# A nanobody against a Bacillus cereus group response regulator

Target, the response regulator or one domain of it: MQKVVLGMKYEPFYKFFLDHFQGDFDICETNINKFEDVNTYVSQYKPEVLIFAEQFLEFEDEDNKDEKIIELIKSLSKNIRVCYMCIRNIDDPFFDQLKELGITDIFYTPEIDMNRIKQQLKKRANKDNVVFYGTTEPIK

Starting nanobody, numbered sequentially along the chain: EVQLVESGGGLVQAGESLRLSCAASGSTGEIASMGWYRQPPGKQREGVAAILLFSFKSYAESVKGRFAISKANAKNTVYLQMNSLRPEDTAVYYCKVDQLSKEYWGQGTQVTVSS

Predicted structure:
């Protein structure tokens, strides 16, 4: 089973991931409050996958959030697969920066299908298999 | 800073339905979850249903398949559709809204299910 660190703190959301991923992935028990602590936990646990949701992390510098996320991704081992969850417009230029860094697993909508996330993470990460899942419009 | 207005409670017969609503107003920045708790007579408050960011939904085992939570994003309003009500569903139902480290509670609305 792939080892996963969840870069998020909000107990109901963390528990939701744990409940849906248990049996398919090895979720590390973590308590990450601040974005600035994510790299410490990744270095400690050495996961195959980091899943993080920017909405569930406190940033010391909210005005430079995008730059800080890029710095984190650049600091990670190339073997770590990053699954990035956000609520942003599809036209946000930040997505181009993530793609340039080789991030293949971006979920950018206010509505995400958990089974879709699981299926994506079971496939090999590949530059040719970039997945954006979601919509800027409410379903229905 | 968030104010919650609950409505929709009442007295119904077993097998009937009710729809609760909870409207959030005030400083309603990014809301991490909206949901419902209930306190049966003489019992501790327990979780019923929640809708989180990304529209993830969770339910207490005792209400799965009977209750449905939904949200009207434009109104910051959460709904609880309660179908096939049972006498054991009798409780004061509370709306809860979480903004990460801050939580807000509604005043509660009584739901009474007679047999």
């Amino acid at each position: 089973m792939q080892k996963v660190v969840l870069g998020m703190k909000y107990e109901p959301f963390y528990k939701f991931f744990l409940d849906h991923f248990q049996g398919d992935f090895d979720i590390c028990e973590t308590n990450i409050n601040k974005f600035e602590d994510v790299n410490t936990y990744v270095s400690q646990y050495k996961p195959e996958v980091l899943i993080f949701a920017e909405q569930f992390l406190e940033f010391e510098d909210e005005d430079n959030k995008d730059e800080k996320i890029i710095e984190l991704i650049k600091s990670l081992s190339k073997n770590i697969r990053v699954c990035y969850m956000c609520i942003r417009n599809i036209d946000d230029p930040f997505f181009d920066q993530l793609k340039e860094l080789g991030i293949t697993d971006i979920f950018y909508t206010p509505e995400i299908d958990m089974n879709r996330i699981k299926q994506q993470l079971k496939k090999r990460a590949n530059k040719d298999n970039v997945v954006f899942y979601g919509t800027t419009e409410p379903i229905k | 800073e968030v104010q919650l207005v609950e409505s929709g409670g009442g007295l119904v017969q077993a097998g009937e339905s009710l729809r609760l609503s909870c409207a959030a107003s005030g400083s309603t920045g990014e809301i991490a979850s909206m949901g419902w708790y209930r306190q049966p007579p003489g019992k501790q408050r327990e979780g019923v249903a929640a809708i989180l960011l990304f529209s993830f939904k969770s339910y207490a085992e005792s209400v799965k398949g009977r209750f449905a939570i939904s949200k009207a994003n434009a109104k910051n309003t959460v709904y609880l559709q309660m179908n096939s009500l049972r006498p054991e569903d009798t409780a004061v139902y509370y709306c809860k809204v979480d903004q990460l480290s801050k939580e807000y509670w509604g005043q509660g609305t009584q739901v009474t299910v007679s047999s």

All structures and binding changes here come from a prediction model, and none is measured in the lab.

## Contacts at target Y10 and P110

The first mutant, S55H with D98V, is predicted to bind more weakly than the starting design, which remains the reference. In the reference, binder S55 in CDR2 hydrogen-bonds to the backbone of target P110 and rests against E111, while binder D98 in CDR3 hydrogen-bonds to target Y10. Histidine is bulkier than serine, and valine has no polar side-chain atoms. Either could matter, but the model cannot place this mutant reliably.

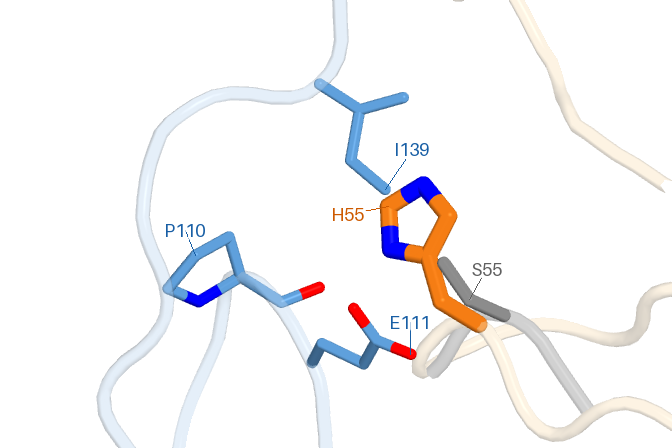
S55H near target P110 and E111, with the old side chain gray, the new one orange and the target's residues blue. Only one of the repeated predictions is pictured each time, with dashes for its possible hydrogen bonds; a bond that most other predictions lack is treated as absent in the text.

A32V with S33A, both in CDR1, improves predicted binding and becomes the reference. Binder V32 keeps alanine's contact with target Y10 and also reaches target F56. Binder A33 still lies against Y10, though without serine's hydrogen bond, and binder S101 gains a hydrogen bond to target K9. Extra nonpolar contact with the two rings plausibly outweighs the lost bond.

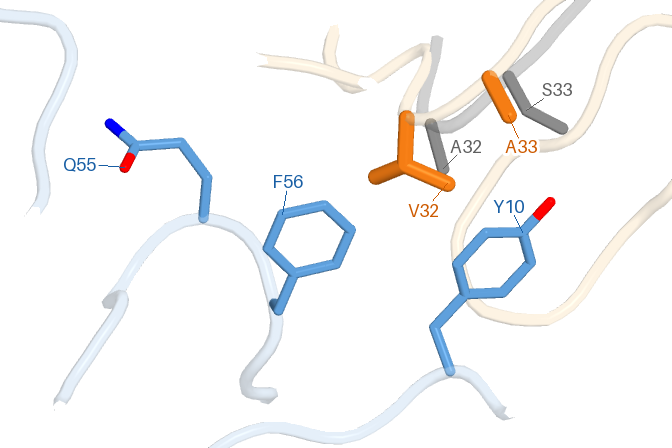
A32V and S33A beside target Y10, Q55 and F56.

## CDR2 and the target's hydrophobic patch

With F56L and S58D, the nanobody is predicted to bind more tightly, and both swaps are carried forward. Binder L56 retains phenylalanine's contacts with target F13, F16, I112 and M114 but gives up F17 and M85. Binder D58 touches target F16, where serine had no lasting contact, and binder L52 now meets target Y10. The smaller leucine may let the loop settle better, although its effect cannot be separated from that of D58.

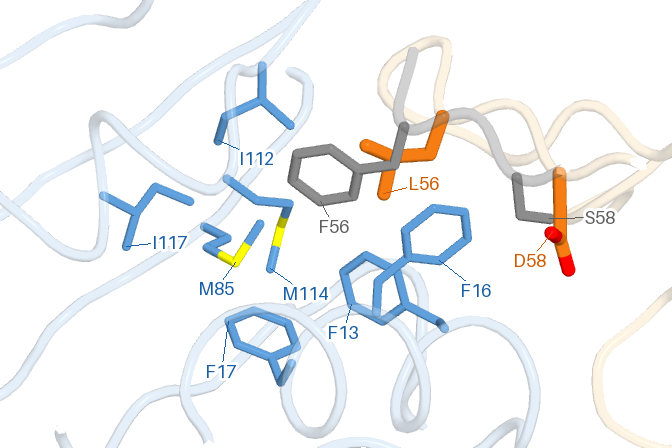
F56L and S58D with target F13, F16, F17, M85, I112 and M114.

F54V with L56I is far less likely to bind, by the model, and is dropped. The reference's F54 sits among target F13, F56, M85, C86, I87 and I112, and its backbone hydrogen-bonds to I112. The mutant has no dependable pose. Valine probably underfills this hydrophobic pocket, and isoleucine, which branches closer to the backbone than leucine, may fit poorly at binder position 56.

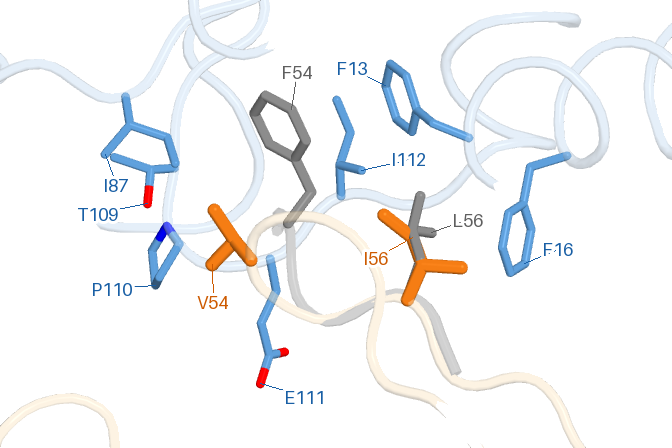
F54V and L56I laid onto the reference pose, near target F13, F16, I87 and I112.

The pair S55N and Q99K is superior by the score and gives the next reference. Binder N55 stays against target E111, and the link to target P110 now runs backbone to backbone, whereas serine used its side chain. Binder K99 in CDR3 only grazes target Y10, where glutamine made no steady contact. Asparagine may favor a loop shape suited to backbone pairing, but neither swap is tested alone.

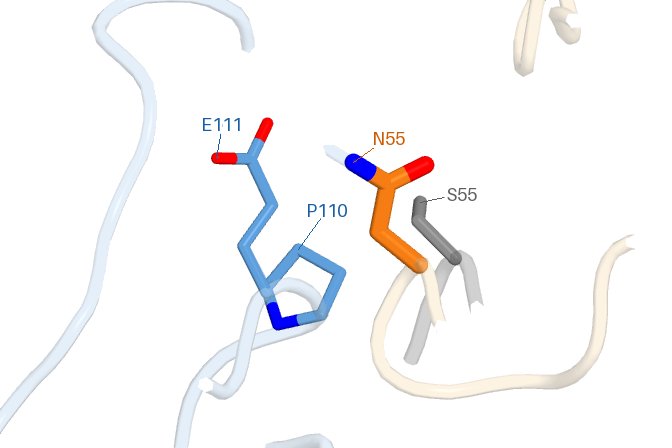
S55N beside target P110 and E111.

## The CDR1 and CDR3 flanks

V32L with A33G sharply reduces predicted binding, so the reference stands. Binder L32 keeps target F56 but loses Y10, and G33, lacking alanine's methyl group, hardly reaches Y10. Binder L100 gains a backbone hydrogen bond to target K9, but the bonds from binder S101 to K9 and from the binder F54 backbone to target P110 disappear. Losing the grip on Y10 seems to unsettle the other loops too.

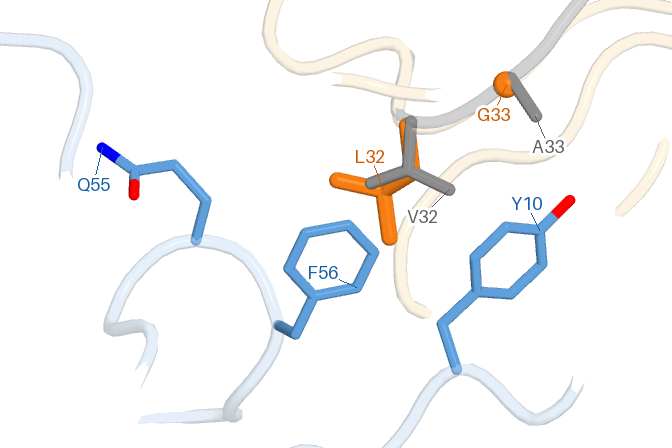
V32L and A33G with target Y10, Q55 and F56.

A mutant carrying N55S and S101K is predicted to bind more weakly and is set aside. Binder S55 keeps the backbone pairing with target P110 and adds a side-chain hydrogen bond to it. Binder K101 trades serine's hydrogen bonds to target K9 and E58 for a salt bridge with E58. A salt bridge need not be a net gain, and here it may not repay the lost link to the like-charged K9.

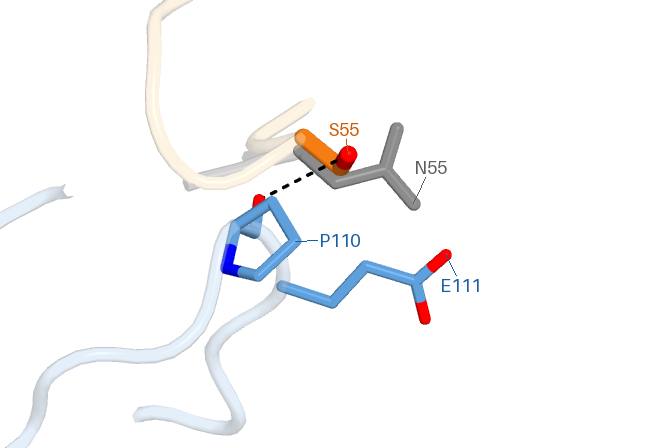
N55S next to target P110 and E111.

## Binder position 54 and its surroundings

Predicted binding is essentially unchanged by F54Y with D58T, and the reference is kept. Binder Y54 preserves phenylalanine's pocket contacts and backbone bonds, and adds a hydrogen bond to target Q55. Binder T58, like the aspartate in this reference, only brushes target F16. The pocket appears to accept a hydroxyl on the ring without clearly rewarding it.

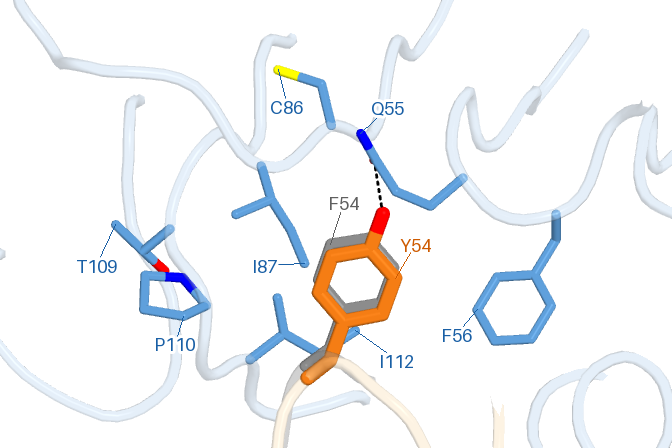
F54Y among target Q55, F56, C86, I87, P110 and I112.

V32L with F54K is far inferior by the score and is discarded. No reliable pose emerges. Lysine would bring a charge into the nonpolar pocket that binder F54 fills, which is usually costly. V32L also appeared in an earlier weak mutant, where it lost target Y10, so both swaps are suspect.

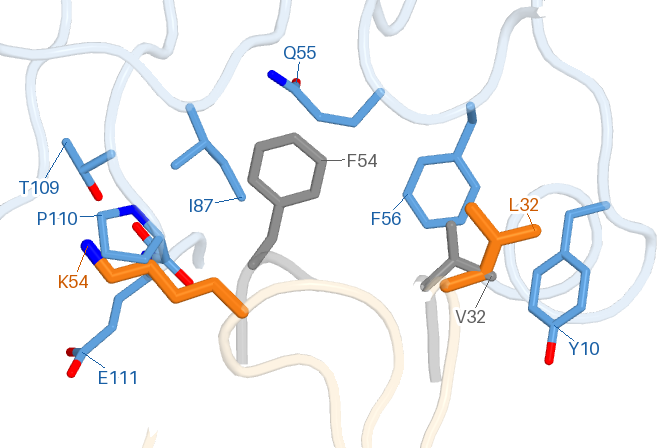
V32L and F54K laid onto the reference pose, near target Y10, Q55, F56 and I87.

Combining L53V and F54P makes binding much less likely, by the model, and neither swap is retained. In the reference, binder L53 lies against target Q55, F56 and I87, and the shorter valine might fall short of them. Proline removes the aromatic ring, restricts the loop and has no backbone NH to donate. These remain inferences, since the mutant's placement is uncertain.

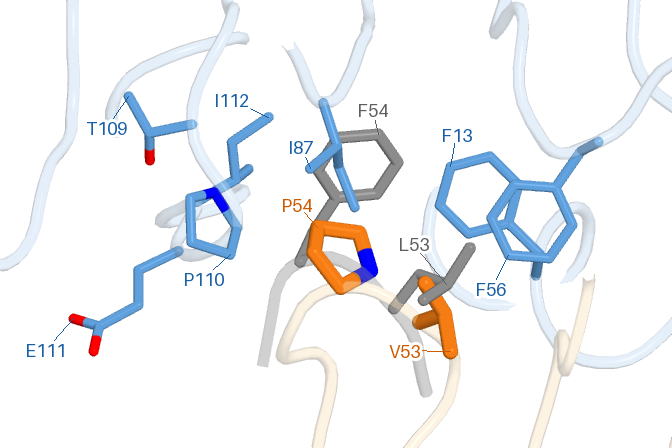
L53V and F54P laid onto the reference pose, near target F13, F56, I87, P110 and I112.

## The rim around target Y10, E58 and P110

Predicted binding is reduced for A33G with N55S, leaving the reference in place. Binder G33 again makes only faint contact with target Y10. Binder S55 again adds a side-chain bond to target P110, but the backbone bond from binder F54 to P110 is lost. That bond vanishes in both A33G mutants and survives in the other N55S mutant, which hints that alanine's methyl helps hold the pose.

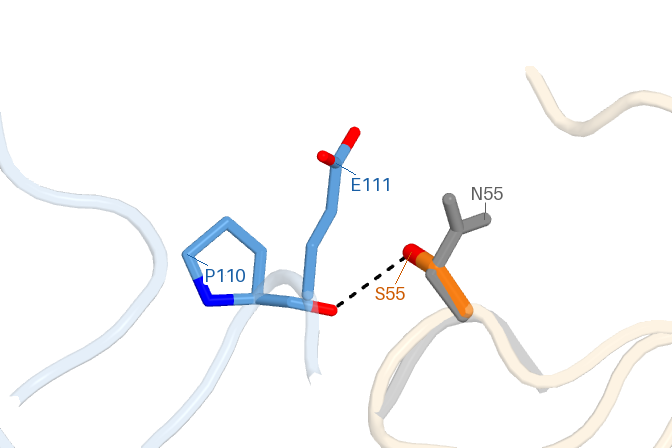
N55S with target P110 and E111.

D98F with L100V is predicted to bind far more weakly and is not carried forward. Binder F98 still contacts target Y10 but cannot make aspartate's hydrogen bond. Binder V100 keeps target L57 and E58 while losing leucine's contact with target F56, and the bond from binder S101 to target K9 goes too. CDR3 seems to depend on both its polar links and the reach of leucine.

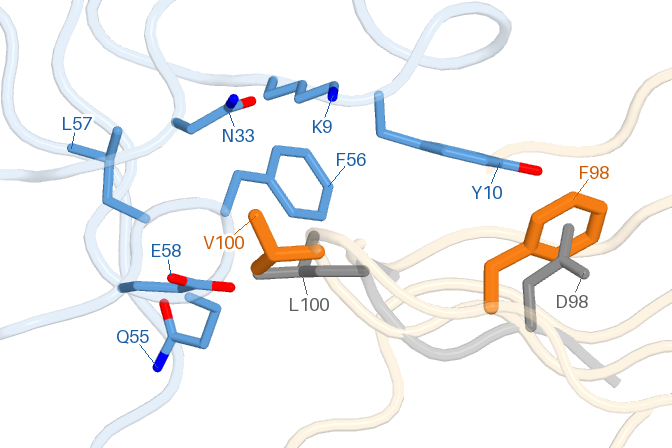
D98F and L100V near target K9, Y10, F56, L57 and E58.

## The central pocket and the aromatic residues around it

The model rates A33I with F54L as much less likely to bind, and the reference holds. It finds no convincing pose. Isoleucine may crowd target Y10 where binder A33 fits, while leucine, though hydrophobic, lacks the broad flat face that binder F54 offers the pocket.

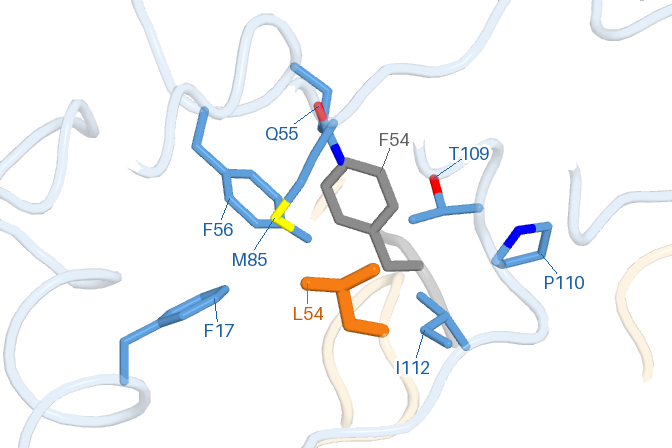
F54L among target F17, Q55, F56, M85 and I112.

L52S with F54S brings a large fall in predicted binding and is also rejected. The reference's L52 covers target Y10, P12, F13 and F16, next to the F54 pocket. Two small polar serines would leave much of this nonpolar surface uncovered, which may be why the model cannot settle on a pose.

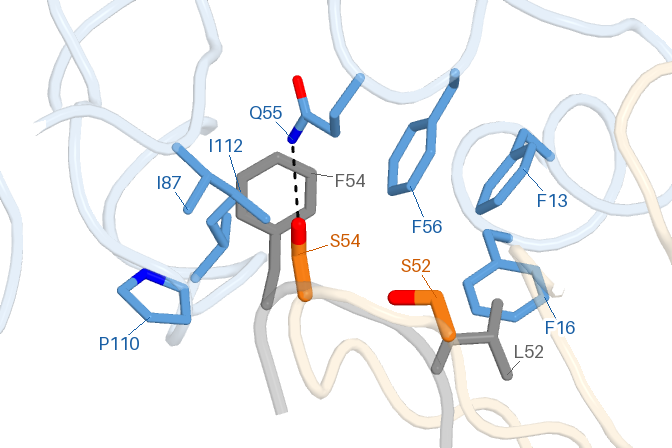
L52S and F54S laid onto the reference pose, near target F13, F16, F56, I87 and I112.

L52D with N55T is far inferior by the score, so the reference is unchanged. Binder D52 touches target F13 and F56 but loses Y10, P12 and F16. Binder T55 keeps its backbone pairing with target P110 and adds a side-chain bond, yet binder F54 loses its own bond to P110. Binder S101 lets go of target K9 and E58, and binder E30 approaches the like-charged target E62. A carboxylate among aromatic rings plausibly pushes the nanobody out of position.

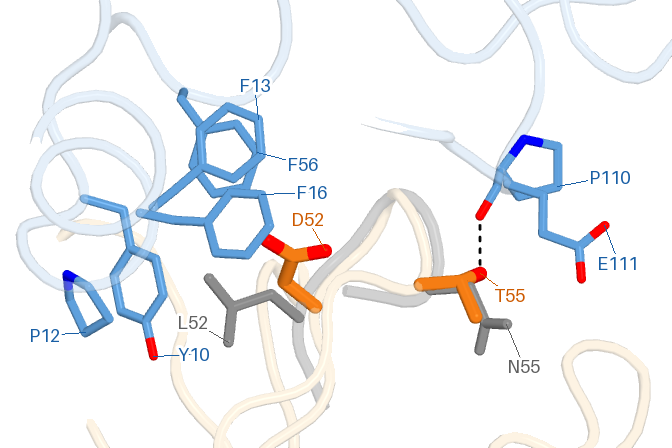
L52D and N55T with target Y10, P12, F13, F16, F56, P110 and E111.

For D98V with L100Y, predicted binding is greatly reduced, and the mutant is dropped. Its pose is too uncertain to read contacts from. Valine cannot replace the hydrogen bond from binder D98 to target Y10, and tyrosine may be too bulky where binder L100 meets target F56, L57 and E58.

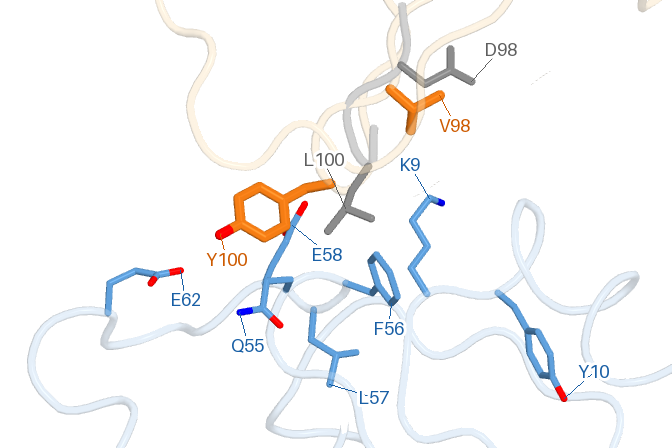
D98V and L100Y laid onto the reference pose, near target Y10, F56, L57 and E58.

## What this target wants from a binder

The best design is the last reference, carrying A32V, S33A, S55N, F56L, S58D and Q99K. It is predicted to bind far more tightly than the start, though the model is only moderately confident in its interface.

Final sequence: EVQLVESGGGLVQAGESLRLSCAASGSTGEIVAMGWYRQPPGKQREGVAAILLFNLKDYAESVKGRFAISKANAKNTVYLQMNSLRPEDTAVYYCKVDKLSKEYWGQGTQVTVSS

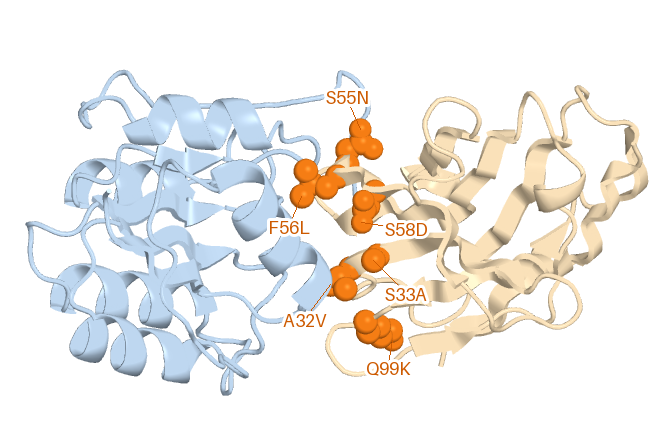
The final complex, with the target pale blue, the binder pale orange and side chains that differ from the start as orange spheres.

Because every mutant carries two swaps, preferences at single positions are inferred. The predictions favor a hydrophobic CDR2 built around an aromatic ring at binder position 54, phenylalanine or tyrosine, flanked by leucines at 52, 53 and 56. They favor backbone pairing with target P110 and I112, with asparagine at binder position 55.

Against target Y10, they favor compact nonpolar residues, binder V32 and A33, together with a hydrogen bond from binder D98. Binder L100 reaches target F56, L57 and E58, and the small polar S101 links target K9 and E58.

The predictions argue against nonaromatic residues at binder position 54, polar or charged ones at 52, and nonpolar ones at 98. They also disfavor leucine at 32 and resizing the side chains at 33 or 100. An added hydrogen bond or salt bridge does not by itself improve predicted binding, so the hydrophobic fit and existing bonds are worth preserving first.